Side-chain swaps in a minibinder against a cubilin CUB domain

The target was a CUB domain of the cubilin homolog from Drosophila melanogaster.

Target sequence: CGGVYTAKEGTISESSTANTEPGGVSCEYEIHLAVGEQVVIQFARLELDPLDCLEVLDITDEGGSILQEKICGSDASRLNPPTFTSEFNRLKIKFYARAGSFQLNYRMA

Starting binder sequence: GNIEENYYAMHNMIETMTIKELEDYIEAAEDYMDEYEGLIEEAEEEGDEKELKFDEKEYEVLETMLEMTEKRYEEALAAQ

This is the structural model for those sequences.
């Protein structure tokens, strides 16, 4: 799971298979567009078990991470429908899941 | 997966949680541990060795996660 996405639009999705691995999965995805371009993401599906979380992070020009959103299973209902626009050209998605799944669409802003 | 990679990921996730998120996470972990205690007993009674090994490992991971989360929770409370 995970990957780097450089196209100006696309779809990222994941399904966790909790029954095959103790402790679930930890996956990282980076949308990396050209300097000066921003990313817009929208979740088409976000399903989280109580111990699952998804984080959205801006990556600064210096390589630092800025946590922009954290959605965990106890609070997944607050994203309906979730849309986020990045501040920088690099946006990272971290997915910590025992049984969750997601699908997001992204485009250049 | 790799248990050490999972513990590292869990540590990072826990560090960004609010006090409310930590409380909810602790409760969820405790509920899962209760569930796995039952699953372990069932697997032992049925002699299902493959299931028993999986359930015991899950219980161990949850126990470690709970300890990490409780430690972070106490640190967060002290910093208020």
């Amino acid at each position: 799971c995970g990957g780097v996405y450089t196209a100006k639009e696309g779809t990222i999705s994941e399904s966790s298979t909790a029954n095959t691995e103790p402790g679930g999965v930890s996956c990282e995805y980076e949308i990396h567009l050209a300097v000066g371009e921003q990313v817009v993401i929208q979740f088409a599906r976000l399903e989280l078990d109580p111990l699952d979380c998804l984080e959205v992070l801006d990556i600064t020009d210096e390589g630092g991470s800025i946590l922009q959103e954290k959605i965990c299973g106890s609070d997944a209902s607050r994203l309906n429908p979730p849309t986020f626009t990045s501040e920088f050209n690099r946006l990272k998605i971290k997915f910590y899941a025992r049984a969750g799944s997601f699908q997001l669409n992204y485009r250049m802003a | 997966g790799n248990i050490e990679e999972n513990y590292y990921a869990m540590h990072n996730m826990i560090e960004t949680m609010t006090i409310k998120e930590l409380e909810d996470y602790i409760e969820a972990a405790e509920d899962y541990m209760d569930e796995y205690e039952g699953l372990i007993e069932e697997a032992e009674e049925e002699g299902d060795e493959k299931e028993l090994k999986f359930d015991e490992k899950e219980y161990e991971v949850l126990e470690t996660m709970l300890e990490m989360t409780e430690k972070r929770y106490e640190e967060a409370l002290a910093a208020q």

All structures and binding outcomes described here were predicted by computation, and none was measured.

The first mutant changed binder methionine 13 to phenylalanine and methionine 17 to aspartate, and it ranked far below the starting design. Met13, in helix 1, had rested on target Cys53 and Tyr96, while the loop residue Met17 had grazed target Cys53, Lys70 and Cys72. The mutant could not be placed reliably on the target, so the cause remained unclear.

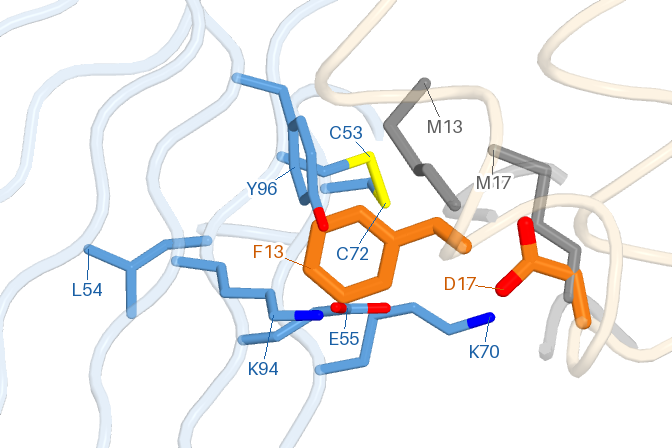
Methionine 13 to phenylalanine and methionine 17 to aspartate, overlaid on the earlier pose, with old side chains gray, new ones orange and target residues, including Cys53, Lys70 and Tyr96, blue. Here and below, any dashes link polar atoms that lie close in one sampled model; the text counts only contacts that most of the models share.

Swapping tyrosine 25 to leucine and phenylalanine 54 to tyrosine weakened predicted binding. Tyr25, in helix 2, had lain against target Leu51 and hydrogen bonded to its backbone, and Phe54, in helix 3, had covered target Asn19, Glu21 and Pro22. A leucine side chain cannot form that bond, a plausible cost, although no dependable structure emerged.

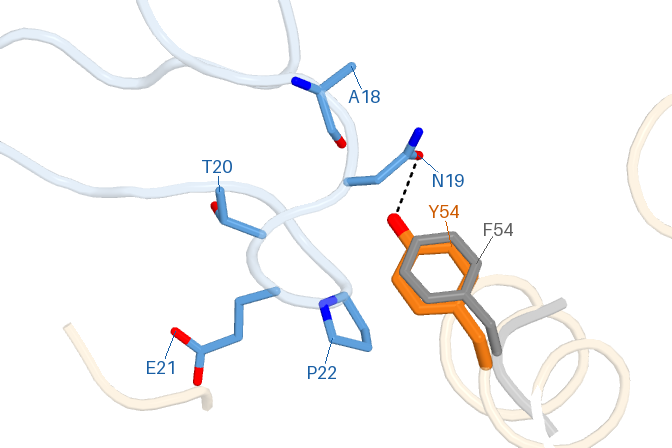
Phenylalanine 54 to tyrosine, beside target Asn19, Glu21 and Pro22.

Changing asparagine 6 to histidine and alanine 29 to isoleucine was computed to be favorable, and this mutant became the working design. Asn6 had hydrogen bonded to the backbone of target Gly24, whereas His6 only brushed Gly23 and Gly24. Ile29, like the alanine, scarcely reached target Leu51. These contacts did not explain the gain.

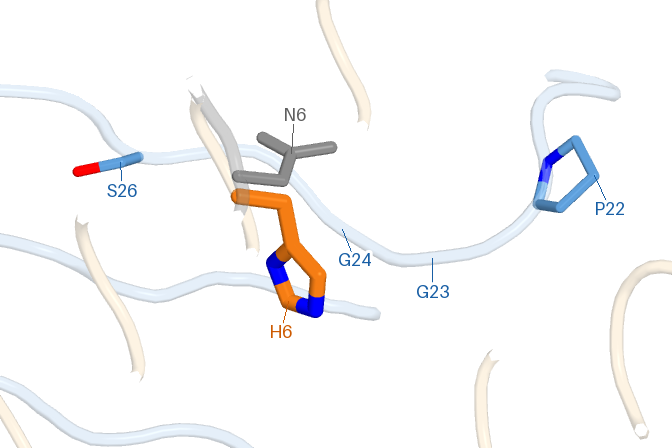
Asparagine 6 to histidine, near target Gly23, Gly24 and Ser26.

The swaps of methionine 13 to phenylalanine and threonine 16 to asparagine were predicted to destabilize the complex. Phe13 kept target Cys53 and Tyr96 and spread onto Glu55, Lys70 and Cys72. Asn16 hydrogen bonded to target Glu55 but held Lys70 through its backbone instead of its side chain. Binder Ala9 also lost target Tyr96, suggesting that the added contacts disturbed the fit of helix 1.

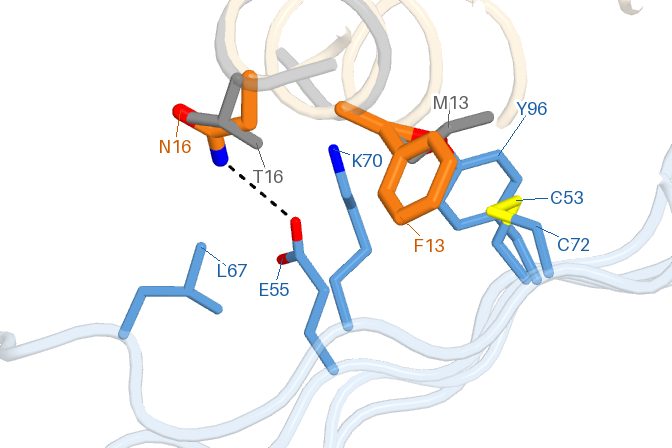
Methionine 13 to phenylalanine and threonine 16 to asparagine, with target Glu55, Lys70 and Tyr96.

With threonine 16 changed to phenylalanine and tyrosine 25 to asparagine, predicted binding was much weaker. No reliable binding arrangement was found. The swaps removed hydroxyl groups from residues that had hydrogen bonded to target Lys70 and the Leu51 backbone, which may have loosened two helices at once.

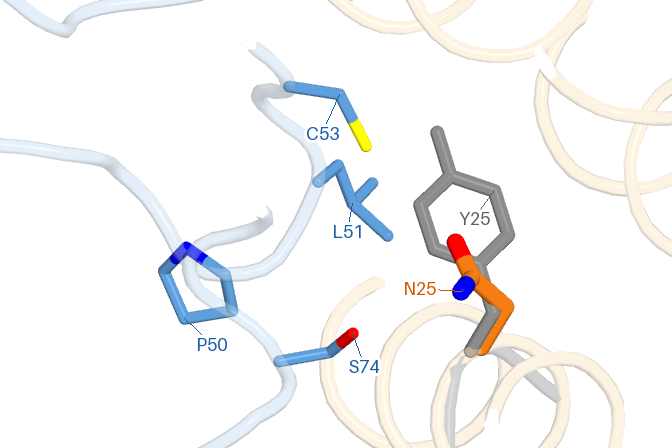
Tyrosine 25 to asparagine, overlaid on the earlier pose near target Pro50 and Leu51.

A mutant combining methionine 13 to valine with tyrosine 25 to histidine ranked lower than the working design. Val13 still touched target Cys53 and Tyr96, and His25 still touched target Leu51, but the hydrogen bonds from these positions to Lys70 and Leu51 disappeared. Packing by shorter side chains was apparently not enough.

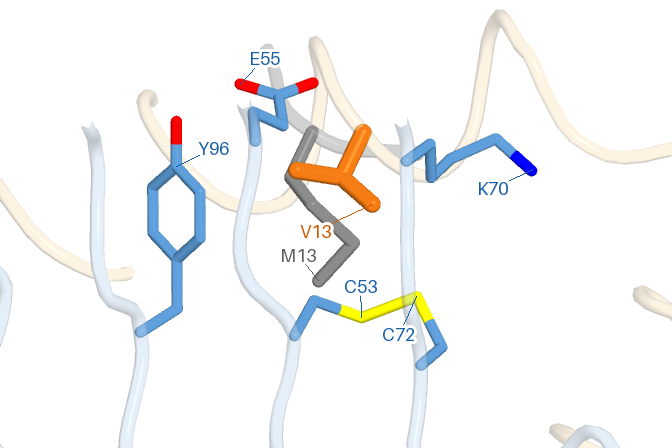
Methionine 13 to valine, beside target Cys53, Lys70 and Tyr96.

Swapping asparagine 2 to aspartate and alanine 9 to arginine was computed to be unfavorable. Position 2 gave up a marginal contact with target Glu21. Ala9 had sat against target Tyr96, whereas Arg9 lay on target Ser26, perhaps because the space beside the ring suited a methyl group better than a long charged chain.

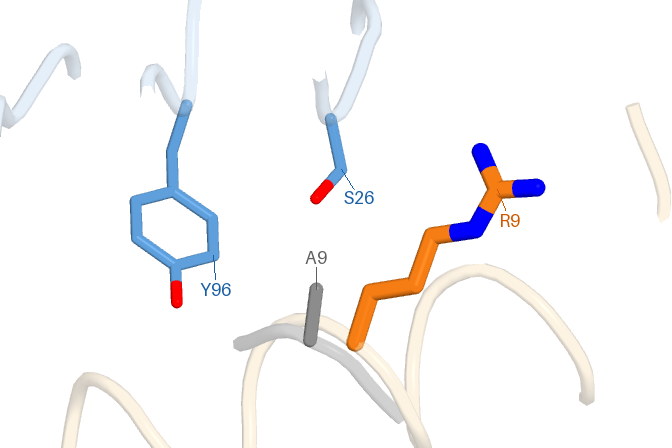
Alanine 9 to arginine, with target Ser26 and Tyr96.

Changing aspartate 24 to arginine and tyrosine 32 to alanine was predicted to stabilize the complex, and both swaps were carried forward. Asp24 had placed a negative charge near target Asp75, whereas Arg24 packed against that residue and formed a salt bridge with it. Ala32 surrendered the tyrosine's hydrogen bond to target Asp49 and most of its packing, while binder Ile29 settled onto target Leu51. Turning repulsion into attraction probably helped, although the swaps were not tested separately.

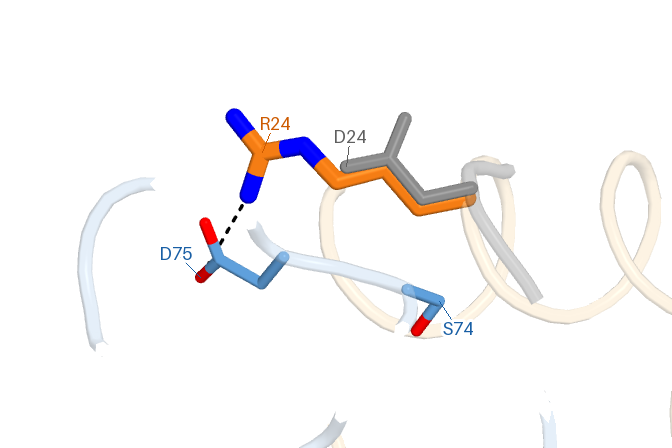
Aspartate 24 to arginine, beside target Ser74 and Asp75.

The mutant with threonine 16 changed to tyrosine and glutamate 21 to aspartate ranked far lower. Thr16 had contacted target Leu67 and hydrogen bonded to Lys70, and binder Glu21 had lain near the like-charged target Asp75. The new complex was too uncertain to interpret, but together with the earlier phenylalanine it suggested that position 16 tolerated aromatic rings poorly.

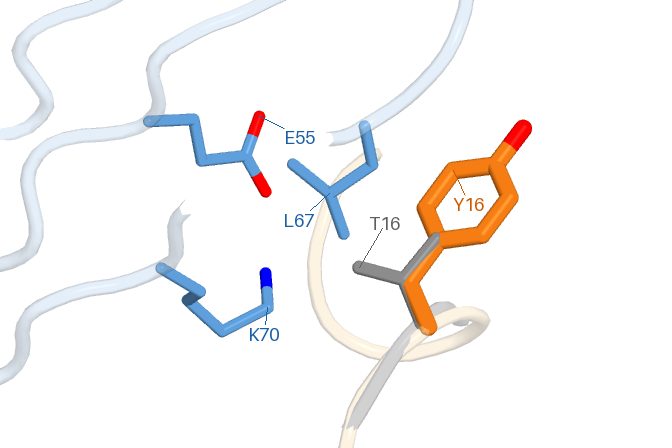
Threonine 16 to tyrosine, overlaid on the earlier pose near target Glu55, Leu67 and Lys70.

Swapping glycine 38 to valine and glutamate 51 to lysine left predicted binding essentially unchanged, and neither swap was kept. Neither binder position made a lasting contact with the target before or after, which probably explained why even a charge reversal mattered so little.

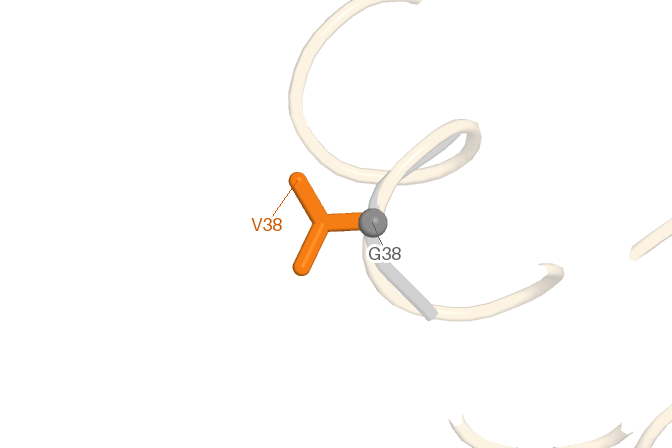
Glycine 38 to valine, with no target residue close enough to be drawn.

Changing tyrosine 25 to phenylalanine and alanine 28 to threonine gave weaker predicted binding. Phe25 stayed against target Leu51 but lacked the hydroxyl to bond to its backbone. Thr28 added target Leu51 and Ser74 to the alanine's contact with Pro50, while binder Ile29 lost Leu51. Either the missing bond or crowding by threonine could have been responsible.

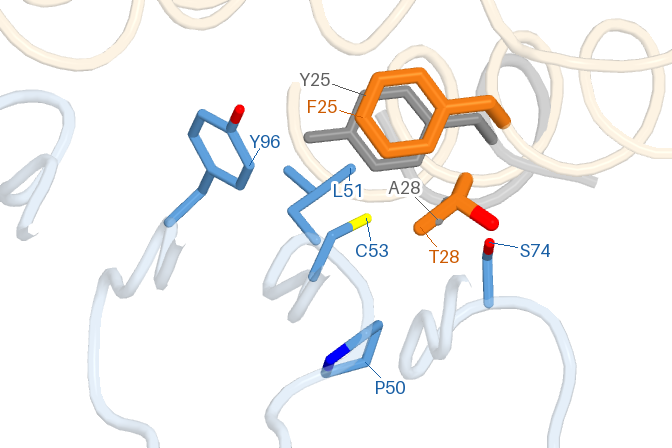
Tyrosine 25 to phenylalanine and alanine 28 to threonine, with target Pro50, Leu51 and Ser74.

The pairing of tyrosine 25 to alanine with glutamate 58 to lysine was computed to be highly unfavorable. Glu58 had rested on target Pro22 and formed a salt bridge with Arg98. No trustworthy structure was obtained, but lysine would be expected to repel that arginine, and alanine removed the ring that had covered target Leu51.

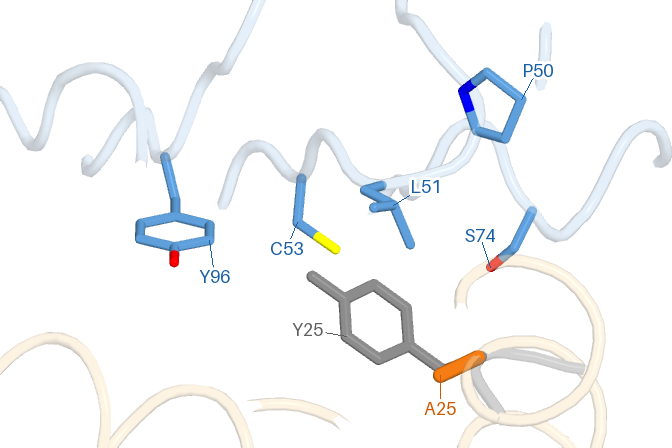
Tyrosine 25 to alanine, overlaid on the earlier pose near target Pro50, Leu51 and Cys53.

Swapping glycine 1 to arginine and arginine 24 to histidine produced a mutant that ranked lower. Position 1 only skimmed target Glu21 in either form. His24 retained target Ser74 but lost both the packing and the salt bridge with Asp75, supporting the inference that a long, positively charged side chain suited this position.

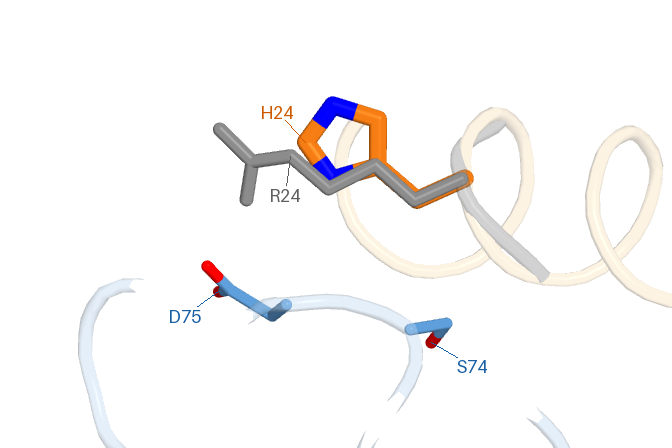
Arginine 24 to histidine, beside target Ser74 and Asp75.

Changing isoleucine 3 to methionine and methionine 17 to arginine was predicted to destabilize the complex severely. Position 3 lost only a faint contact with target Pro22. Met17 had lain against target Lys70, and Arg17 brought a like charge beside it, although it also touched Cys72 and hydrogen bonded to Ser74. Binder Tyr25 lost its bond to target Leu51, so repulsion may have unsettled the neighbouring interface.

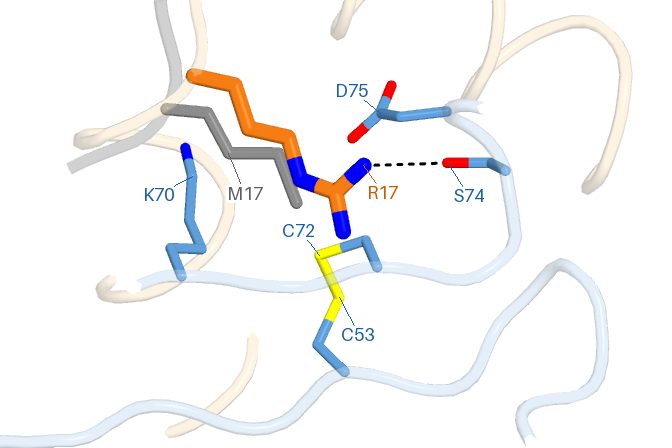
Methionine 17 to arginine, near target Lys70, Cys72 and Ser74.

With tyrosine 7 changed to leucine and leucine 62 to isoleucine, predicted binding was much stronger, and this mutant became the working design. Position 7 had no consistent target contact in either form. Leu62 had hardly reached target Leu51 and Arg98, whereas Ile62, branched closer to the backbone, packed against both. Binder His6 also gained hydrogen bonds to target Ser26 and the Val25 backbone, along with contact with Tyr96. The gain may thus have reflected better seating of both helices 1 and 3.

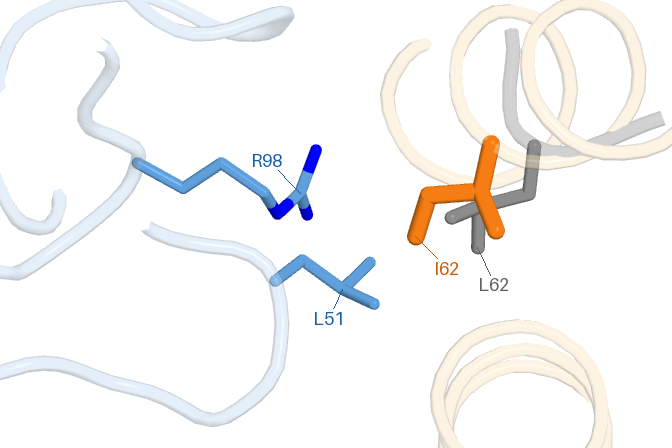
Leucine 62 to isoleucine, with target Leu51 and Arg98.

Swapping alanine 9 to glycine and isoleucine 62 to leucine was computed to be unfavorable. Without the methyl group, Gly9 made only glancing contact with target Tyr96. Leu62 kept target Arg98 but lost Leu51, which binder Met65 also released. Both swaps thinned the nonpolar packing, and their shares of the cost could not be separated.

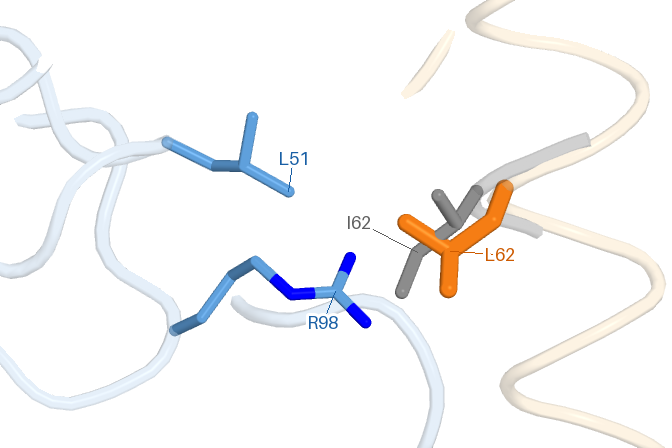
Isoleucine 62 to leucine, with target Leu51 and Arg98.

A mutant changing methionine 17 to leucine and alanine 32 to valine ranked lower. Leu17 still met target Lys70 and Val32 still met target Leu51, so the direct contacts offered no explanation. Binder Thr16 did lose its side-chain hydrogen bond to Lys70, possibly because the branched replacements shifted the fit.

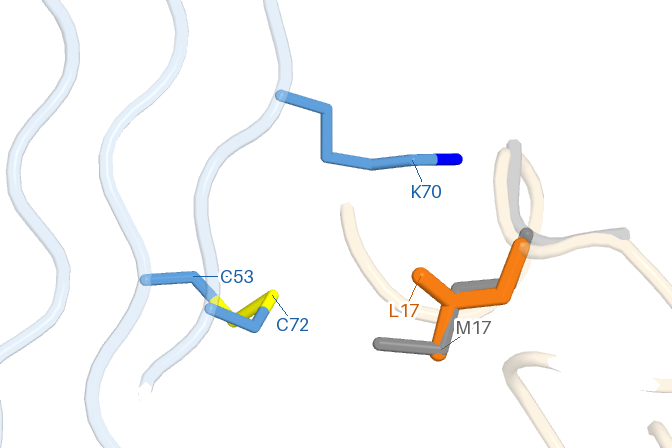
Methionine 17 to leucine, beside target Cys53, Lys70 and Cys72.

Changing histidine 6 to methionine and alanine 28 to serine made predicted binding far weaker. His6 had hydrogen bonded to target Ser26 and to the backbones of Gly23 and Val25. Met6 covered the same residues without bonding to them, while Ser28 kept the alanine's contact with target Pro50. The lost polar interactions at position 6 seemed the likelier cause.

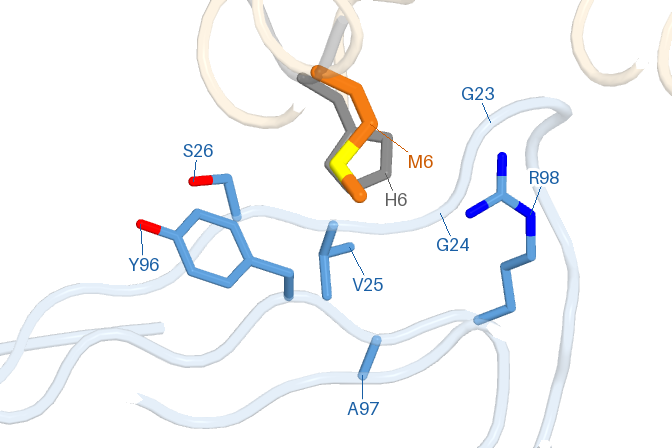
Histidine 6 to methionine, near target Gly23, Val25, Ser26 and Tyr96.

The best design carried asparagine 6 to histidine, tyrosine 7 to leucine, aspartate 24 to arginine, alanine 29 to isoleucine, tyrosine 32 to alanine and leucine 62 to isoleucine. It ranked far higher than the starting design, and its interface was predicted with confidence.

Final binder sequence: GNIEEHLYAMHNMIETMTIKELERYIEAIEDAMDEYEGLIEEAEEEGDEKELKFDEKEYEVIETMLEMTEKRYEEALAAQ

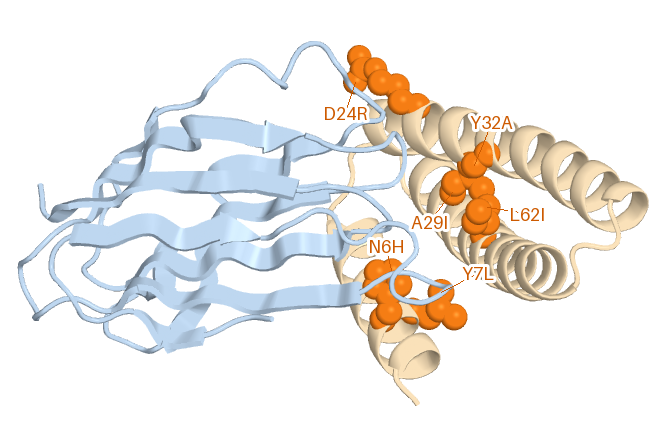
The final complex, with the target pale blue, the binder pale orange and side chains that differ from the start as orange spheres.

Because the swaps came in pairs, preferences at single positions remained inferences. Along binder helix 1 and the following loop, the predictions favored a hydrogen-bonding histidine at 6 beside target Gly23 to Ser26, alanine at 9 against target Tyr96, flexible methionines at 13 and 17, and a small polar threonine at 16 for target Lys70. In helix 2 they favored a positive charge at 24 opposite target Asp75, tyrosine at 25 to both pack against and hydrogen bond to target Leu51, and alanines at 28 and 32. Binder Ile29, Ile62 and Met65 completed the nonpolar surface around Leu51, Phe54 covered the target loop at Pro22, and binder Glu21 and Glu58 paired with target Lys70 and Arg98, respectively. The predictions disfavored like charges near target Lys70, Asp75 or Arg98, bulky side chains at binder positions 9 and 16, and replacements for His6 or Tyr25 that preserved packing but gave up hydrogen bonds.